# Shaping an antibody against dynein light chain

How does an antibody grip a surface where charged and oily side chains lie side by side? This site on dynein light chain is mostly helical, with an adjoining loop, and it mixes acids and bases with leucine and tyrosine. Covering the nonpolar parts pushes water aside, but polar groups covered along with them need new partners.

The target sequence is: MAAYNKAVIKSVDLSDVMQQDAVDVAKEAVSRNVIERDIATYIKAEFDLKYSHTWHCVAGQNHGNYFTYEARHFIHFMLGHLSLLLFKAG

The binder is an antibody Fv, which starts as: VH: QVQLKQSGPGLVQPSQSLSITCTVSGFSLTSYGVHWVRQSPGKGLEWLGVIYADDSKDYNTPFTSRLSINKDNSKSQVFFKMNSLQSNDTAIYYCARHPTSSGGAELYWGQGTLVTVSA VL: DILLTQSPVILSVSPGERVSFSCRASQSVLNLLHWYQQRTNGSPRLLIKYADTLVSGIPSRFSGSGSGTDFTLSINSVESEDIADYYCQQTLEWPLTFGAGTKLELK

A model of the two together, with the target as the first chain:
Amino acid sequence: MAAYNKAVIKSVDLSDVMQQDAVDVAKEAVSRNVIERDIATYIKAEFDLKYSHTWHCVAGQNHGNYFTYEARHFIHFMLGHLSLLLFKAG
Amino acid sequence: QVQLKQSGPGLVQPSQSLSITCTVSGFSLTSYGVHWVRQSPGKGLEWLGVIYADDSKDYNTPFTSRLSINKDNSKSQVFFKMNSLQSNDTAIYYCARHPTSSGGAELYWGQGTLVTVSA
Amino acid sequence: DILLTQSPVILSVSPGERVSFSCRASQSVLNLLHWYQQRTNGSPRLLIKYADTLVSGIPSRFSGSGSGTDFTLSINSVESEDIADYYCQQTLEWPLTFGAGTKLELK
């Protein structure tokens, strides 16, 4: 419980309001879902609903990734032990 | 207190355009998107499209050629326009704010605008 | 498009009875499924969000359950004010879609 109370931002190109939303949505996603794929799907769907598509989300542990994203629409953060990557591309 | 109030015509002739204004209060159009849904006897509830806080828009595919959604953030107004109406476009048209899991906002619907396309 | 199939089309029950409404999705929508009530001449009103979360101000006789593809809305003791149409909606994928509805009527 306490380990999930704070997000640790690793890398970000996202407004402060959207950063807070990403953390809040991720906390809700973890509270409702156990499987990492479902957590990522939940976060992506909520951001598409609120901020337009197309968002993408990766949930898990260390992963090597390379992609191009829409400027000012990227965040990589930890929620406890979970690594979350959320970005807009499309 | 969140409210969405709708205006617009009640009777439209075939091939004419529909215009509805949705005036919102209790939230900012710079923070929330506004969705449009219609309800008809033949097709029930149909999602038509959305305008988001950043002015981006999504339209349901059958409506992309004749639907236009715009807004004025300073007036808290969303403008819905649909062209080339036919009799099967007779419906109650709603503006709505959808639920999200972030923040404290609940889903809210406007009161609806009955649009009748005369035969 | 994700198709939501509601059954039955009409529910006829006596006051005080328990009633259940079914919504089946053509593919998984996780818990991104919401239930609405619409009374005659009214706008849709959100009852249950995220499959099972009761909206503030909605009577506790309403409840929701399910995930993935099969969802249920229940009223544990129907009252006369519950006469309405009931719709499910998914928010997983665009276009957002609704079920065709179930009409609740009292005998």
């Amino acid at each position: 419980m306490a380990a999930y109370n704070k997000a640790v931002i690793k890398s970000v190109d996202l407004s402060d309001v959207m950063q807070q939303d990403a953390v809040d949505v991720a906390k809700e996603a973890v509270s409702r879902n156990v499987i990492e794929r479902d957590i990522a799907t939940y976060i992506k769907a909520e951001f598409d609903l609120k901020y337009s598509h197309t968002w993408h989300c990766v949930a898990g542990q260390n992963h090597g990734n390379y992609f191009t994203y829409e400027a000012r629409h990227f965040i990589h953060f930890m929620l406890g032990h979970l690594s979350l990557l959320l970005f807009k591309a499309g | 207190q969140v409210q969405l109030k709708q205006s617009g015509p009640g009777l439209v002739q075939p091939s004419q355009s529909l215009s509805i204004t949705c005036t919102v209060s209790g939230f900012s159009l710079t923070s929330y998107g506004v969705h449009w849904v219609r309800q008809s006897p033949g097709k029930g509830l149909e999602w038509l499209g959305v305008i988001y806080a950043d002015d981006s828009k999504d339209y349901n595919t059958p409506f992309t050629s004749r639907l236009s959604i715009n807004k004025d953030n300073s007036k808290s107004q969303v403008f819905f326009k649909m062209n080339s109406l036919q009799s099967n476009d007779t419906a109650i048209y709603y503006c709505a704010r959808h639920p999200t899991s972030s923040g404290g906002a609940e889903l809210y619907w406007g009161q609806g605008t009955l649009v009748t396309v005369s035969a | 498009d994700i198709l939501l199939t509601q059954s039955p089309v009409i529910l006829s029950v006596s006051p005080g009875e328990r009633v259940s409404f079914s919504c089946r999705a053509s593919q998984s929508v996780l818990n991104l499924l919401h239930w609405y009530q619409q009374r005659t001449n009214g706008s849709p009103r959100l009852l249950i969000k995220y499959a099972d979360t009761l909206v503030s101000g909605i009577p506790s006789r309403f409840s929701g359950s399910g995930s993935g593809t099969d969802f249920t809305l229940s009223i544990n003791s129907v009252e006369s004010e519950d006469i309405a149409d009931y719709y499910c909606q998914q928010t997983l994928e665009w276009p957002l879609t609704f079920g065709a509805g179930t009409k609740l009527e009292l005998k």

Every structure here is modelled, and each outcome reflects a computed assessment of the interface, not a measurement. Numbering runs sequentially along each chain, without a standard antibody scheme. "Heavy" and "light" mark the antibody's residues, and all others belong to the target. Each variant is built on and compared with the working design, the best one so far.

## Heavy His98Pro

Heavy His98, in CDR-H3, only grazes target Leu49. What happens when it becomes proline?

The variant ranks lower and is set aside. Proline does pack against Leu49, but it also restricts the backbone and removes an amide hydrogen, which may distort the base of the loop.

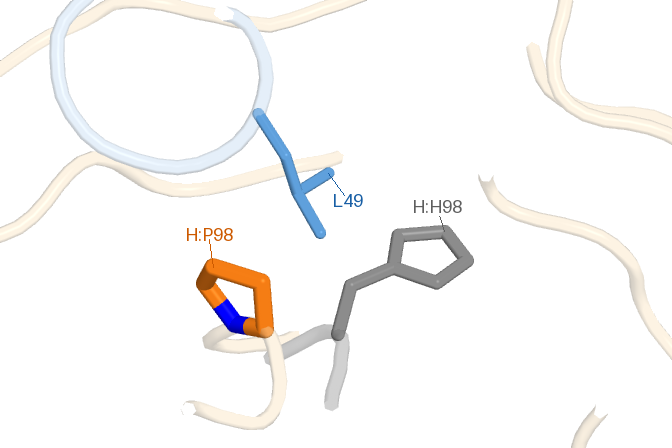
Heavy His98Pro beside target Leu49, with the old side chain gray, the new one orange and target residues blue. Dashes in these pictures mark polar contacts in a single prediction; the discussion ignores those that don't recur across predictions.

## Heavy Tyr52Phe

Heavy Tyr52, in CDR-H2, hydrogen-bonds to the backbone of target Asp48 and lies against Lys50, Tyr51 and Ser52. How does phenylalanine compare?

Predicted binding is stronger, and this becomes the working design. The ring keeps Lys50 and Ser52 while giving up the hydrogen bond, and heavy Asp54 now reaches target Ser52 and Lys88. The hydroxyl perhaps costs more to strip of water than its bond repays.

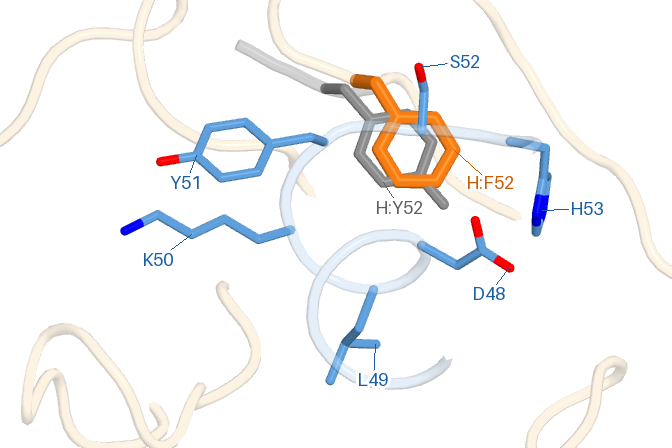
Heavy Tyr52Phe with the target stretch from Asp48 to His53.

## Light Asn31Leu and Leu92Phe

Light Asn31, in CDR-L1, rests on target Arg32, while light Leu92, in CDR-L3, brushes Thr41 and Ala45. What do leucine at 31 and phenylalanine at 92 do together?

Computed binding goes down sharply, so neither is kept. Leucine still meets Arg32, and phenylalanine packs on Thr41. A nonpolar neighbour may suit the arginine poorly, or the ring may crowd the helix; this pair cannot separate the two.

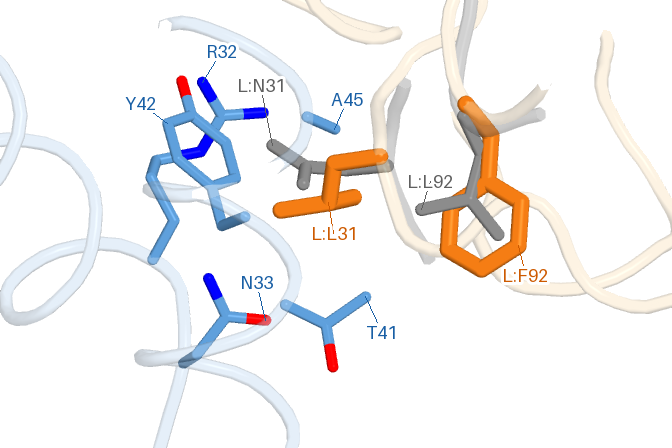
Light Asn31Leu and Leu92Phe near target Arg32, Thr41 and Ala45.

## Heavy Asp58Thr and light Tyr50Phe

Heavy Asp58, in CDR-H2, hydrogen-bonds to target His53. Light Tyr50, in CDR-L2, lies on Tyr42 and Glu46, bonding to Glu46 through its hydroxyl and to Arg32 through its backbone. How do threonine and phenylalanine fare in their places?

The variant is much less likely to bind, by the model, and is dropped. Threonine retains a bond to His53, whereas phenylalanine keeps the packing but loses the bond to Glu46. Covering a carboxylate without offering it a donor is a plausible cause, though the substitutions are not tested separately.

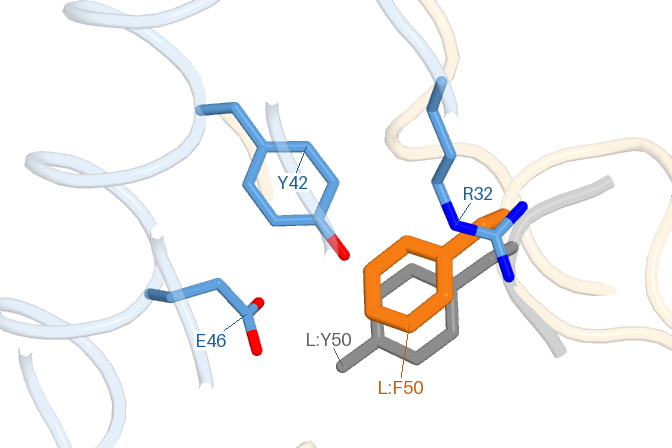
Light Tyr50Phe with target Arg32, Tyr42 and Glu46.

## Heavy Phe52Thr

Heavy Phe52 sits against target Lys50 and Ser52. What is the effect of a small, polar threonine here?

It ranks far lower, and phenylalanine stays. Threonine touches Tyr51 and Ser52 but misses Lys50, and light Trp94 loses contact with Leu49. A short side chain probably cannot replace the ring's broad face against the lysine.

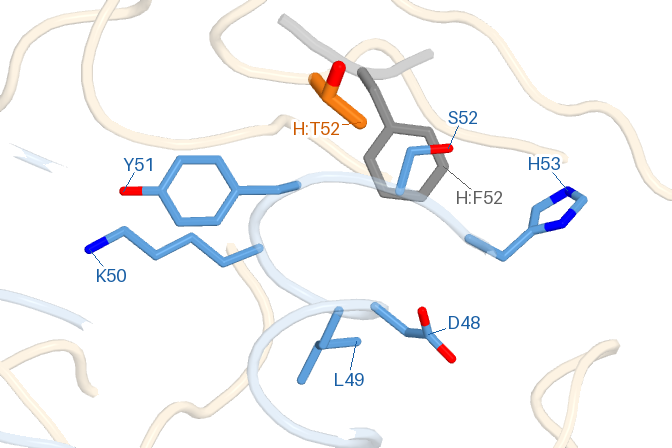
Heavy Phe52Thr near target Lys50, Tyr51 and Ser52.

## Heavy Asp54Lys

Heavy Asp54, in CDR-H2, forms a hydrogen bond with target Ser52 and a salt bridge with Lys88. What follows from reversing its charge?

The substitution is predicted to be neutral and is not adopted. The new lysine makes no lasting target contact. Both lost interactions therefore seem to be worth little, as is common where water can stand in for a partner.

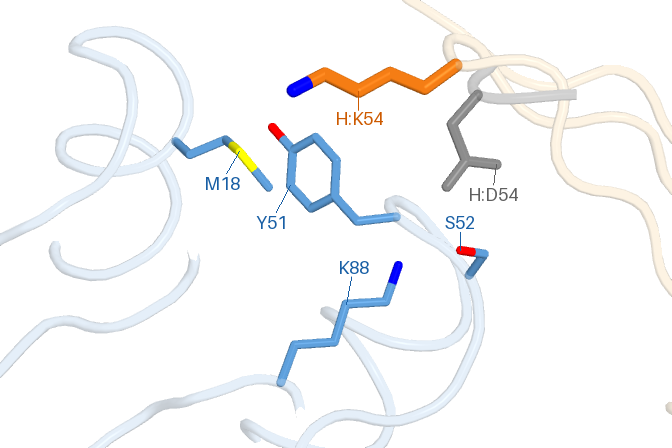
Heavy Asp54Lys near target Ser52 and Lys88.

## Light Leu96Ile

Light Leu96, in CDR-L3, packs against target Leu49. Does it matter if its isomer isoleucine takes over?

Predicted binding is weaker, so leucine remains. Isoleucine also touches Leu49, and the contacts alone do not explain the loss. Its branch, closer to the backbone, may fit this space less well.

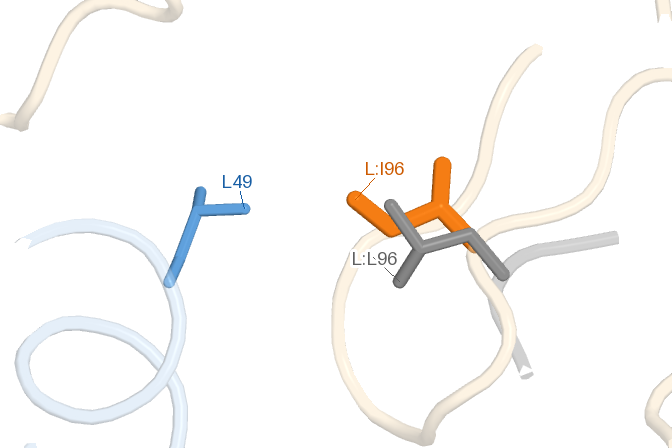
Light Leu96Ile against target Leu49.

## Light Leu32Pro

Light Leu32, in CDR-L1, leans on the ring of target Tyr42. How does the interface respond to proline?

Computed binding falls steeply, and the variant is discarded. The antibody shifts on the target, with proline meeting Thr41 and Ala45 instead of Tyr42, and light Leu30 leaving Asp38. New polar contacts to Glu28 and the Leu49 backbone do not compensate. Leucine's reach and backbone freedom likely help seat this loop.

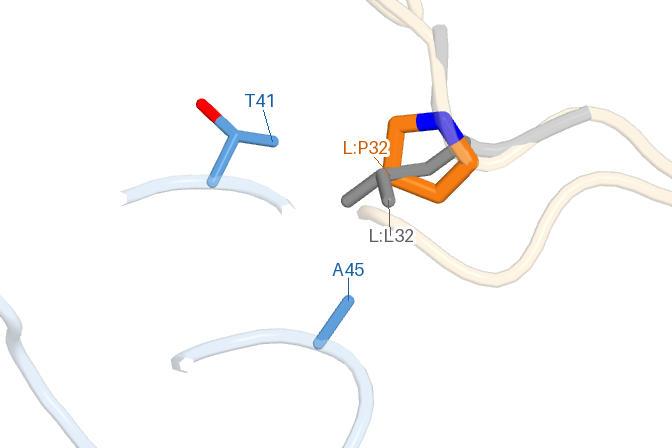
Light Leu32Pro near target Thr41 and Ala45, with the old binder laid onto the new pose.

## Heavy Asp58Val and light Trp94Arg

Heavy Asp58 bonds to target His53, and light Trp94, in CDR-L3, covers Leu49 and His53. What comes of valine at 58 with arginine at 94?

The variant ranks about the same, leaving the working design unchanged. Valine has no steady contact, while arginine hydrogen-bonds to the Asp48 backbone. That bond may offset the losses, or this edge of the interface may simply be permissive.

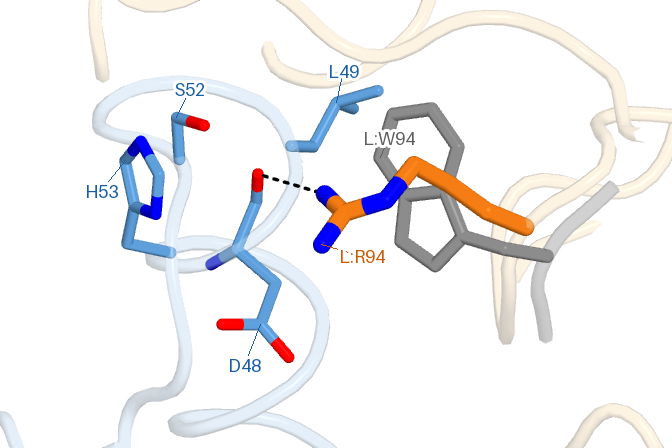
Light Trp94Arg near target Asp48, Leu49 and His53.

## Light Leu92Phe

Light Leu92 lies just within reach of target Thr41 and Ala45. What does phenylalanine do by itself?

It is predicted to be deleterious and is not kept. The ring packs on Thr41, but may be too bulky to settle against the helix. The loss is milder than with light Asn31Leu alongside, suggesting that the leucine added its own penalty in that pair.

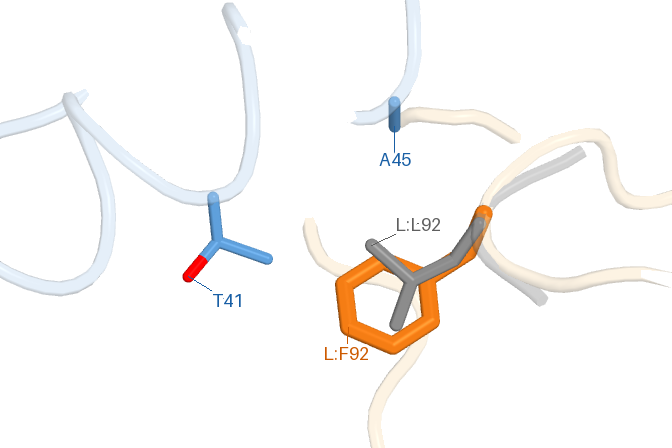
Light Leu92Phe beside target Thr41 and Ala45.

## Heavy Phe52Trp and Ala53Leu

Heavy Phe52 contacts target Lys50 and Ser52, while its neighbour heavy Ala53 has no regular partner. What if they grow to tryptophan and leucine?

Predicted binding is far weaker, and both are left behind. Tryptophan adds contact with Leu49, and leucine reaches Tyr51. More contact need not mean a better fit: the added bulk may strain CDR-H2, although either residue could be responsible.

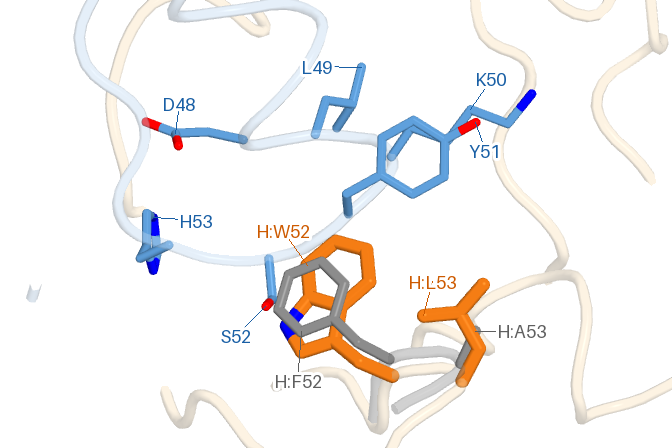
Heavy Phe52Trp and Ala53Leu along target Leu49 to Ser52.

## Heavy Gly33Pro

Heavy Gly33, in CDR-H1, makes no steady contact with the target. What does proline change here?

Computed binding goes up, and the proline joins the working design. It lightly touches target Leu49 and Lys50, and heavy Phe52 gains contact with Tyr51. Replacing the most flexible residue with a rigid one may steady the loop while filling a small gap.

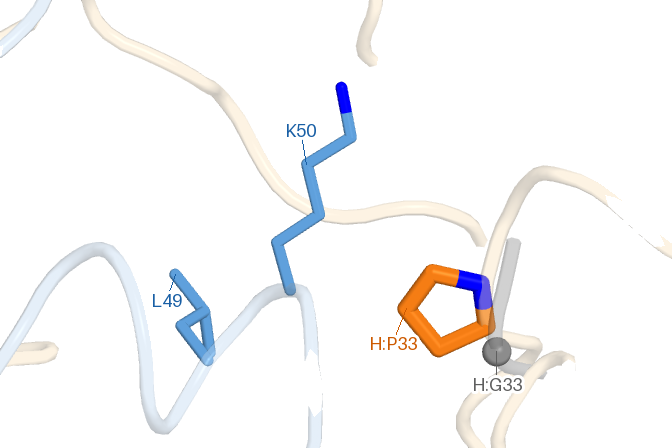
Heavy Gly33Pro near target Leu49 and Lys50.

## Heavy Ala53Leu

Heavy Ala53 still has no regular target partner. How does leucine fare there with heavy Phe52 left in place?

The model sees essentially no change, so alanine stays. Leucine packs on target Tyr51 without evident benefit. This points to tryptophan as the main burden in the earlier pair, though heavy Pro33 was absent then.

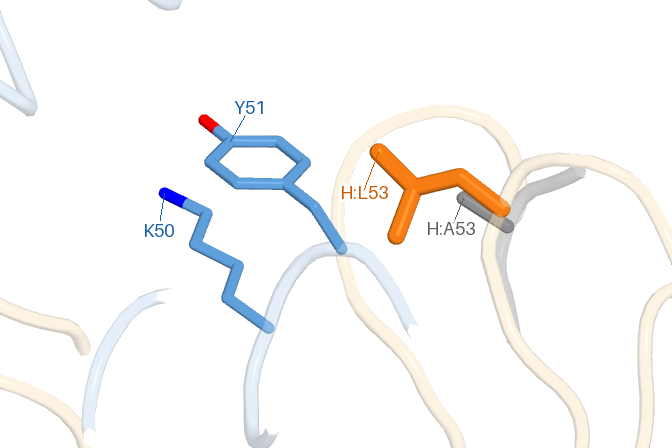
Heavy Ala53Leu beside target Lys50 and Tyr51.

## Heavy Gly103Lys and light Asn31Thr

Heavy Gly103, in CDR-H3, has no lasting target contact, and light Asn31 rests on Arg32. What is the result of lysine at 103 and threonine at 31?

The variant ranks higher, and both substitutions enter the working design. Lysine finds no steady partner, and threonine only skims Arg32 and Tyr42. Elsewhere, heavy Pro33 settles onto Lys50 and light Leu32 gains Glu46. The benefit may come indirectly through loop shape, and neither substitution can be credited alone.

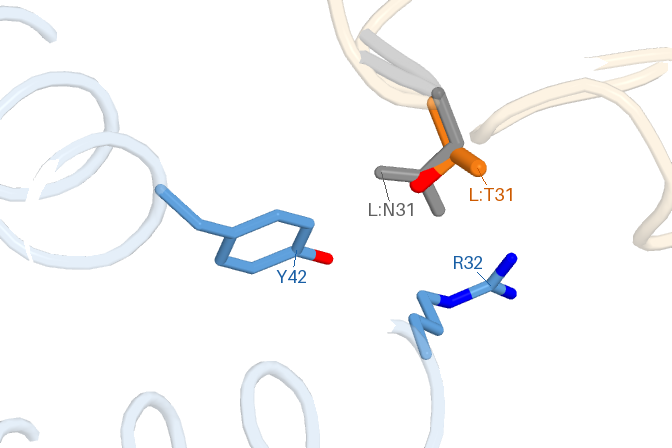
Light Asn31Thr near target Arg32 and Tyr42.

## Light Leu30His

Light Leu30, in CDR-L1, spans target Asp38, Thr41 and Tyr42. How does histidine perform in this spot?

Binding becomes much less likely, by the model, and leucine is retained. Histidine hydrogen-bonds to Asp38 and keeps Thr41, but both it and light Leu32 lose Tyr42. The new bond apparently cannot replace nonpolar packing on that ring.

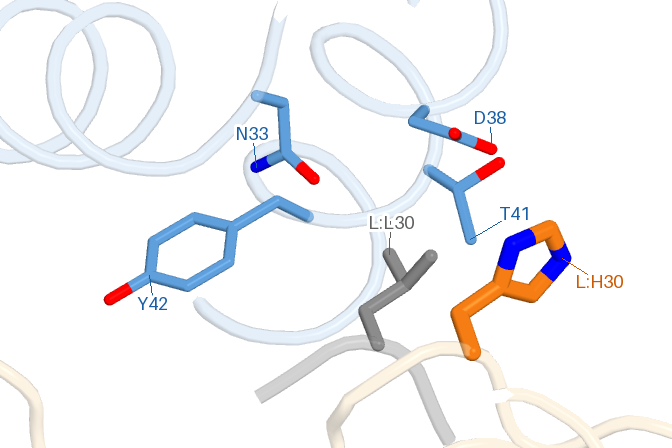
Light Leu30His with target Asp38, Thr41 and Tyr42.

## Light Leu30Phe

And what if light Leu30, against the same Asp38, Thr41 and Tyr42, becomes phenylalanine?

This too is predicted to be strongly deleterious and is dropped. The ring touches Asp38 and Thr41 but misses Tyr42, and light Leu96 loses Leu49. Since polar and nonpolar rings both lose ground, leucine's branched shape probably matters as well as its oiliness.

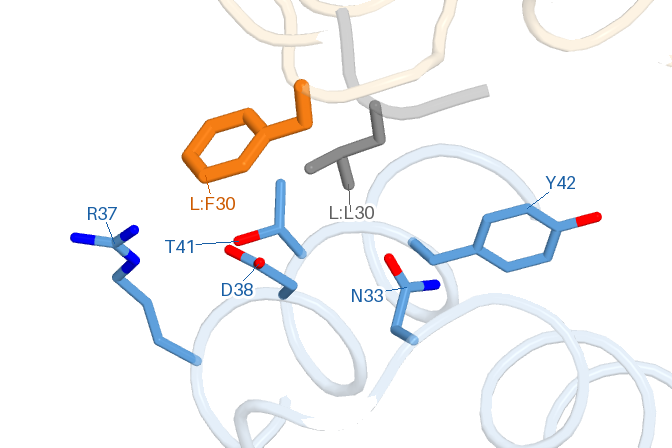
Light Leu30Phe with target Asp38, Thr41 and Tyr42.

## Heavy Phe52Ser and light Tyr50Arg

Heavy Phe52 packs on target Lys50 and Ser52, while light Tyr50 covers Tyr42 and bonds to Glu46 and Arg32. What happens with serine and arginine, respectively?

The variant ranks far lower, and both rings stay. Serine bonds to the Lys50 backbone and touches Tyr51. Arginine forms salt bridges with Glu28 and Glu46, but loses Tyr42 and sits near the like charge of Arg32. Lost aromatic packing and repulsion could both contribute, in unknown shares.

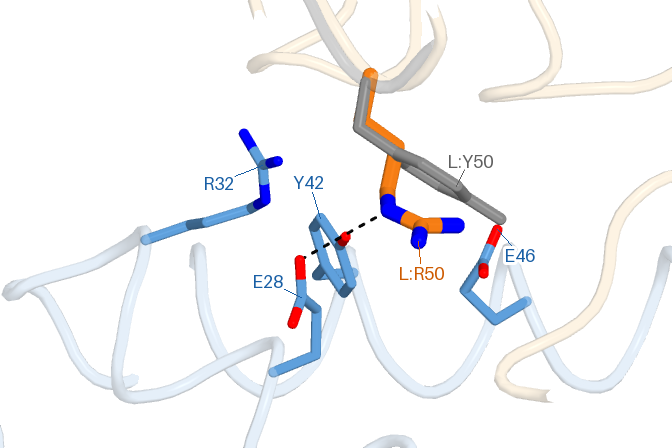
Light Tyr50Arg among target Glu28, Arg32, Tyr42 and Glu46.

## Heavy Asp58Arg and light Trp94Leu

Heavy Asp58 hydrogen-bonds to target His53, and light Trp94 lies across Leu49 and His53. How do arginine at 58 and leucine at 94 compare?

Predicted binding is about the same, and the pair is not adopted. Both new side chains pack on His53, without the old hydrogen bond or the tryptophan's contact with Leu49. A second neutral pair at these positions suggests a tolerant edge, though compensation remains possible.

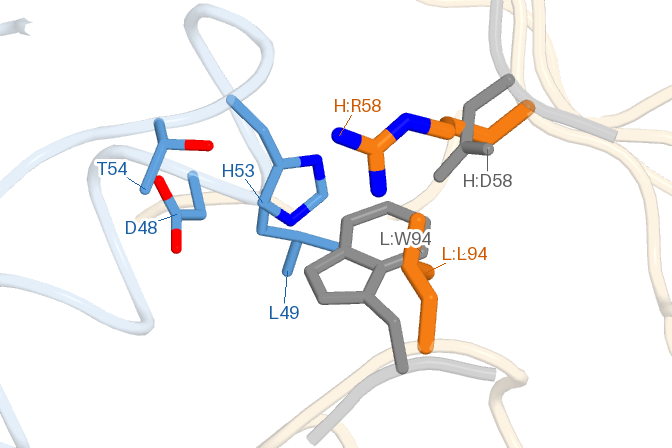
Light Trp94Leu and heavy Asp58Arg near target Leu49 and His53.

## The resulting design

Which design comes out best overall?

It carries heavy Gly33Pro, Tyr52Phe and Gly103Lys with light Asn31Thr. It ranks far higher than the start, and its interface is predicted with confidence.

Its sequences are: VH: QVQLKQSGPGLVQPSQSLSITCTVSGFSLTSYPVHWVRQSPGKGLEWLGVIFADDSKDYNTPFTSRLSINKDNSKSQVFFKMNSLQSNDTAIYYCARHPTSSKGAELYWGQGTLVTVSA VL: DILLTQSPVILSVSPGERVSFSCRASQSVLTLLHWYQQRTNGSPRLLIKYADTLVSGIPSRFSGSGSGTDFTLSINSVESEDIADYYCQQTLEWPLTFGAGTKLELK

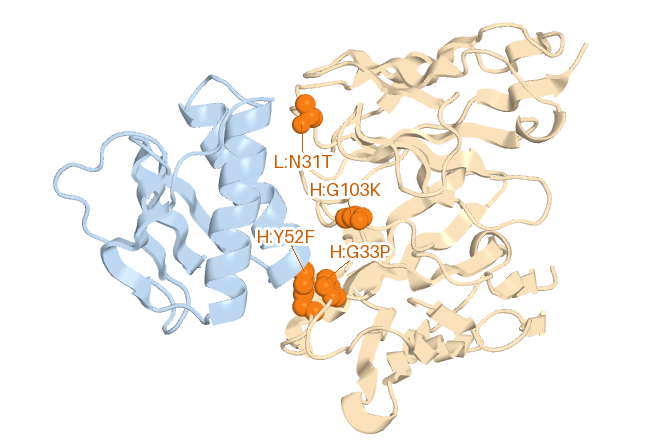
The whole final complex, with the target pale blue, the binder pale orange and side chains that differ from the start as orange spheres.

## What does this target want from a binder?

The predictions favor closely fitted packing around target Tyr42, Leu49 and Lys50. Tyr42 is best served by leucines at light 30 and 32, and Leu49 by leucine at light 96 with histidine retained at heavy 98. Beside Lys50, they favor phenylalanine at heavy 52 and proline at heavy 33.

Target Glu46 appears to prefer a ring with a hydrogen-bond donor, supplied by light Tyr50, although that position was only varied in pairs. Arg32 is met by light Asp52 and Thr53, whose importance is untested. Heavy Lys103 and light Thr31 are favored as a pair, while heavy 53, 54 and 58 and light 94 look comparatively permissive.

The predictions argue against rings at light 30, phenylalanine at light 92, proline at light 32 or heavy 98, and a small polar residue or probably tryptophan at heavy 52. Across these variants, extra hydrogen bonds and salt bridges do not rescue computed binding once that central packing is disturbed.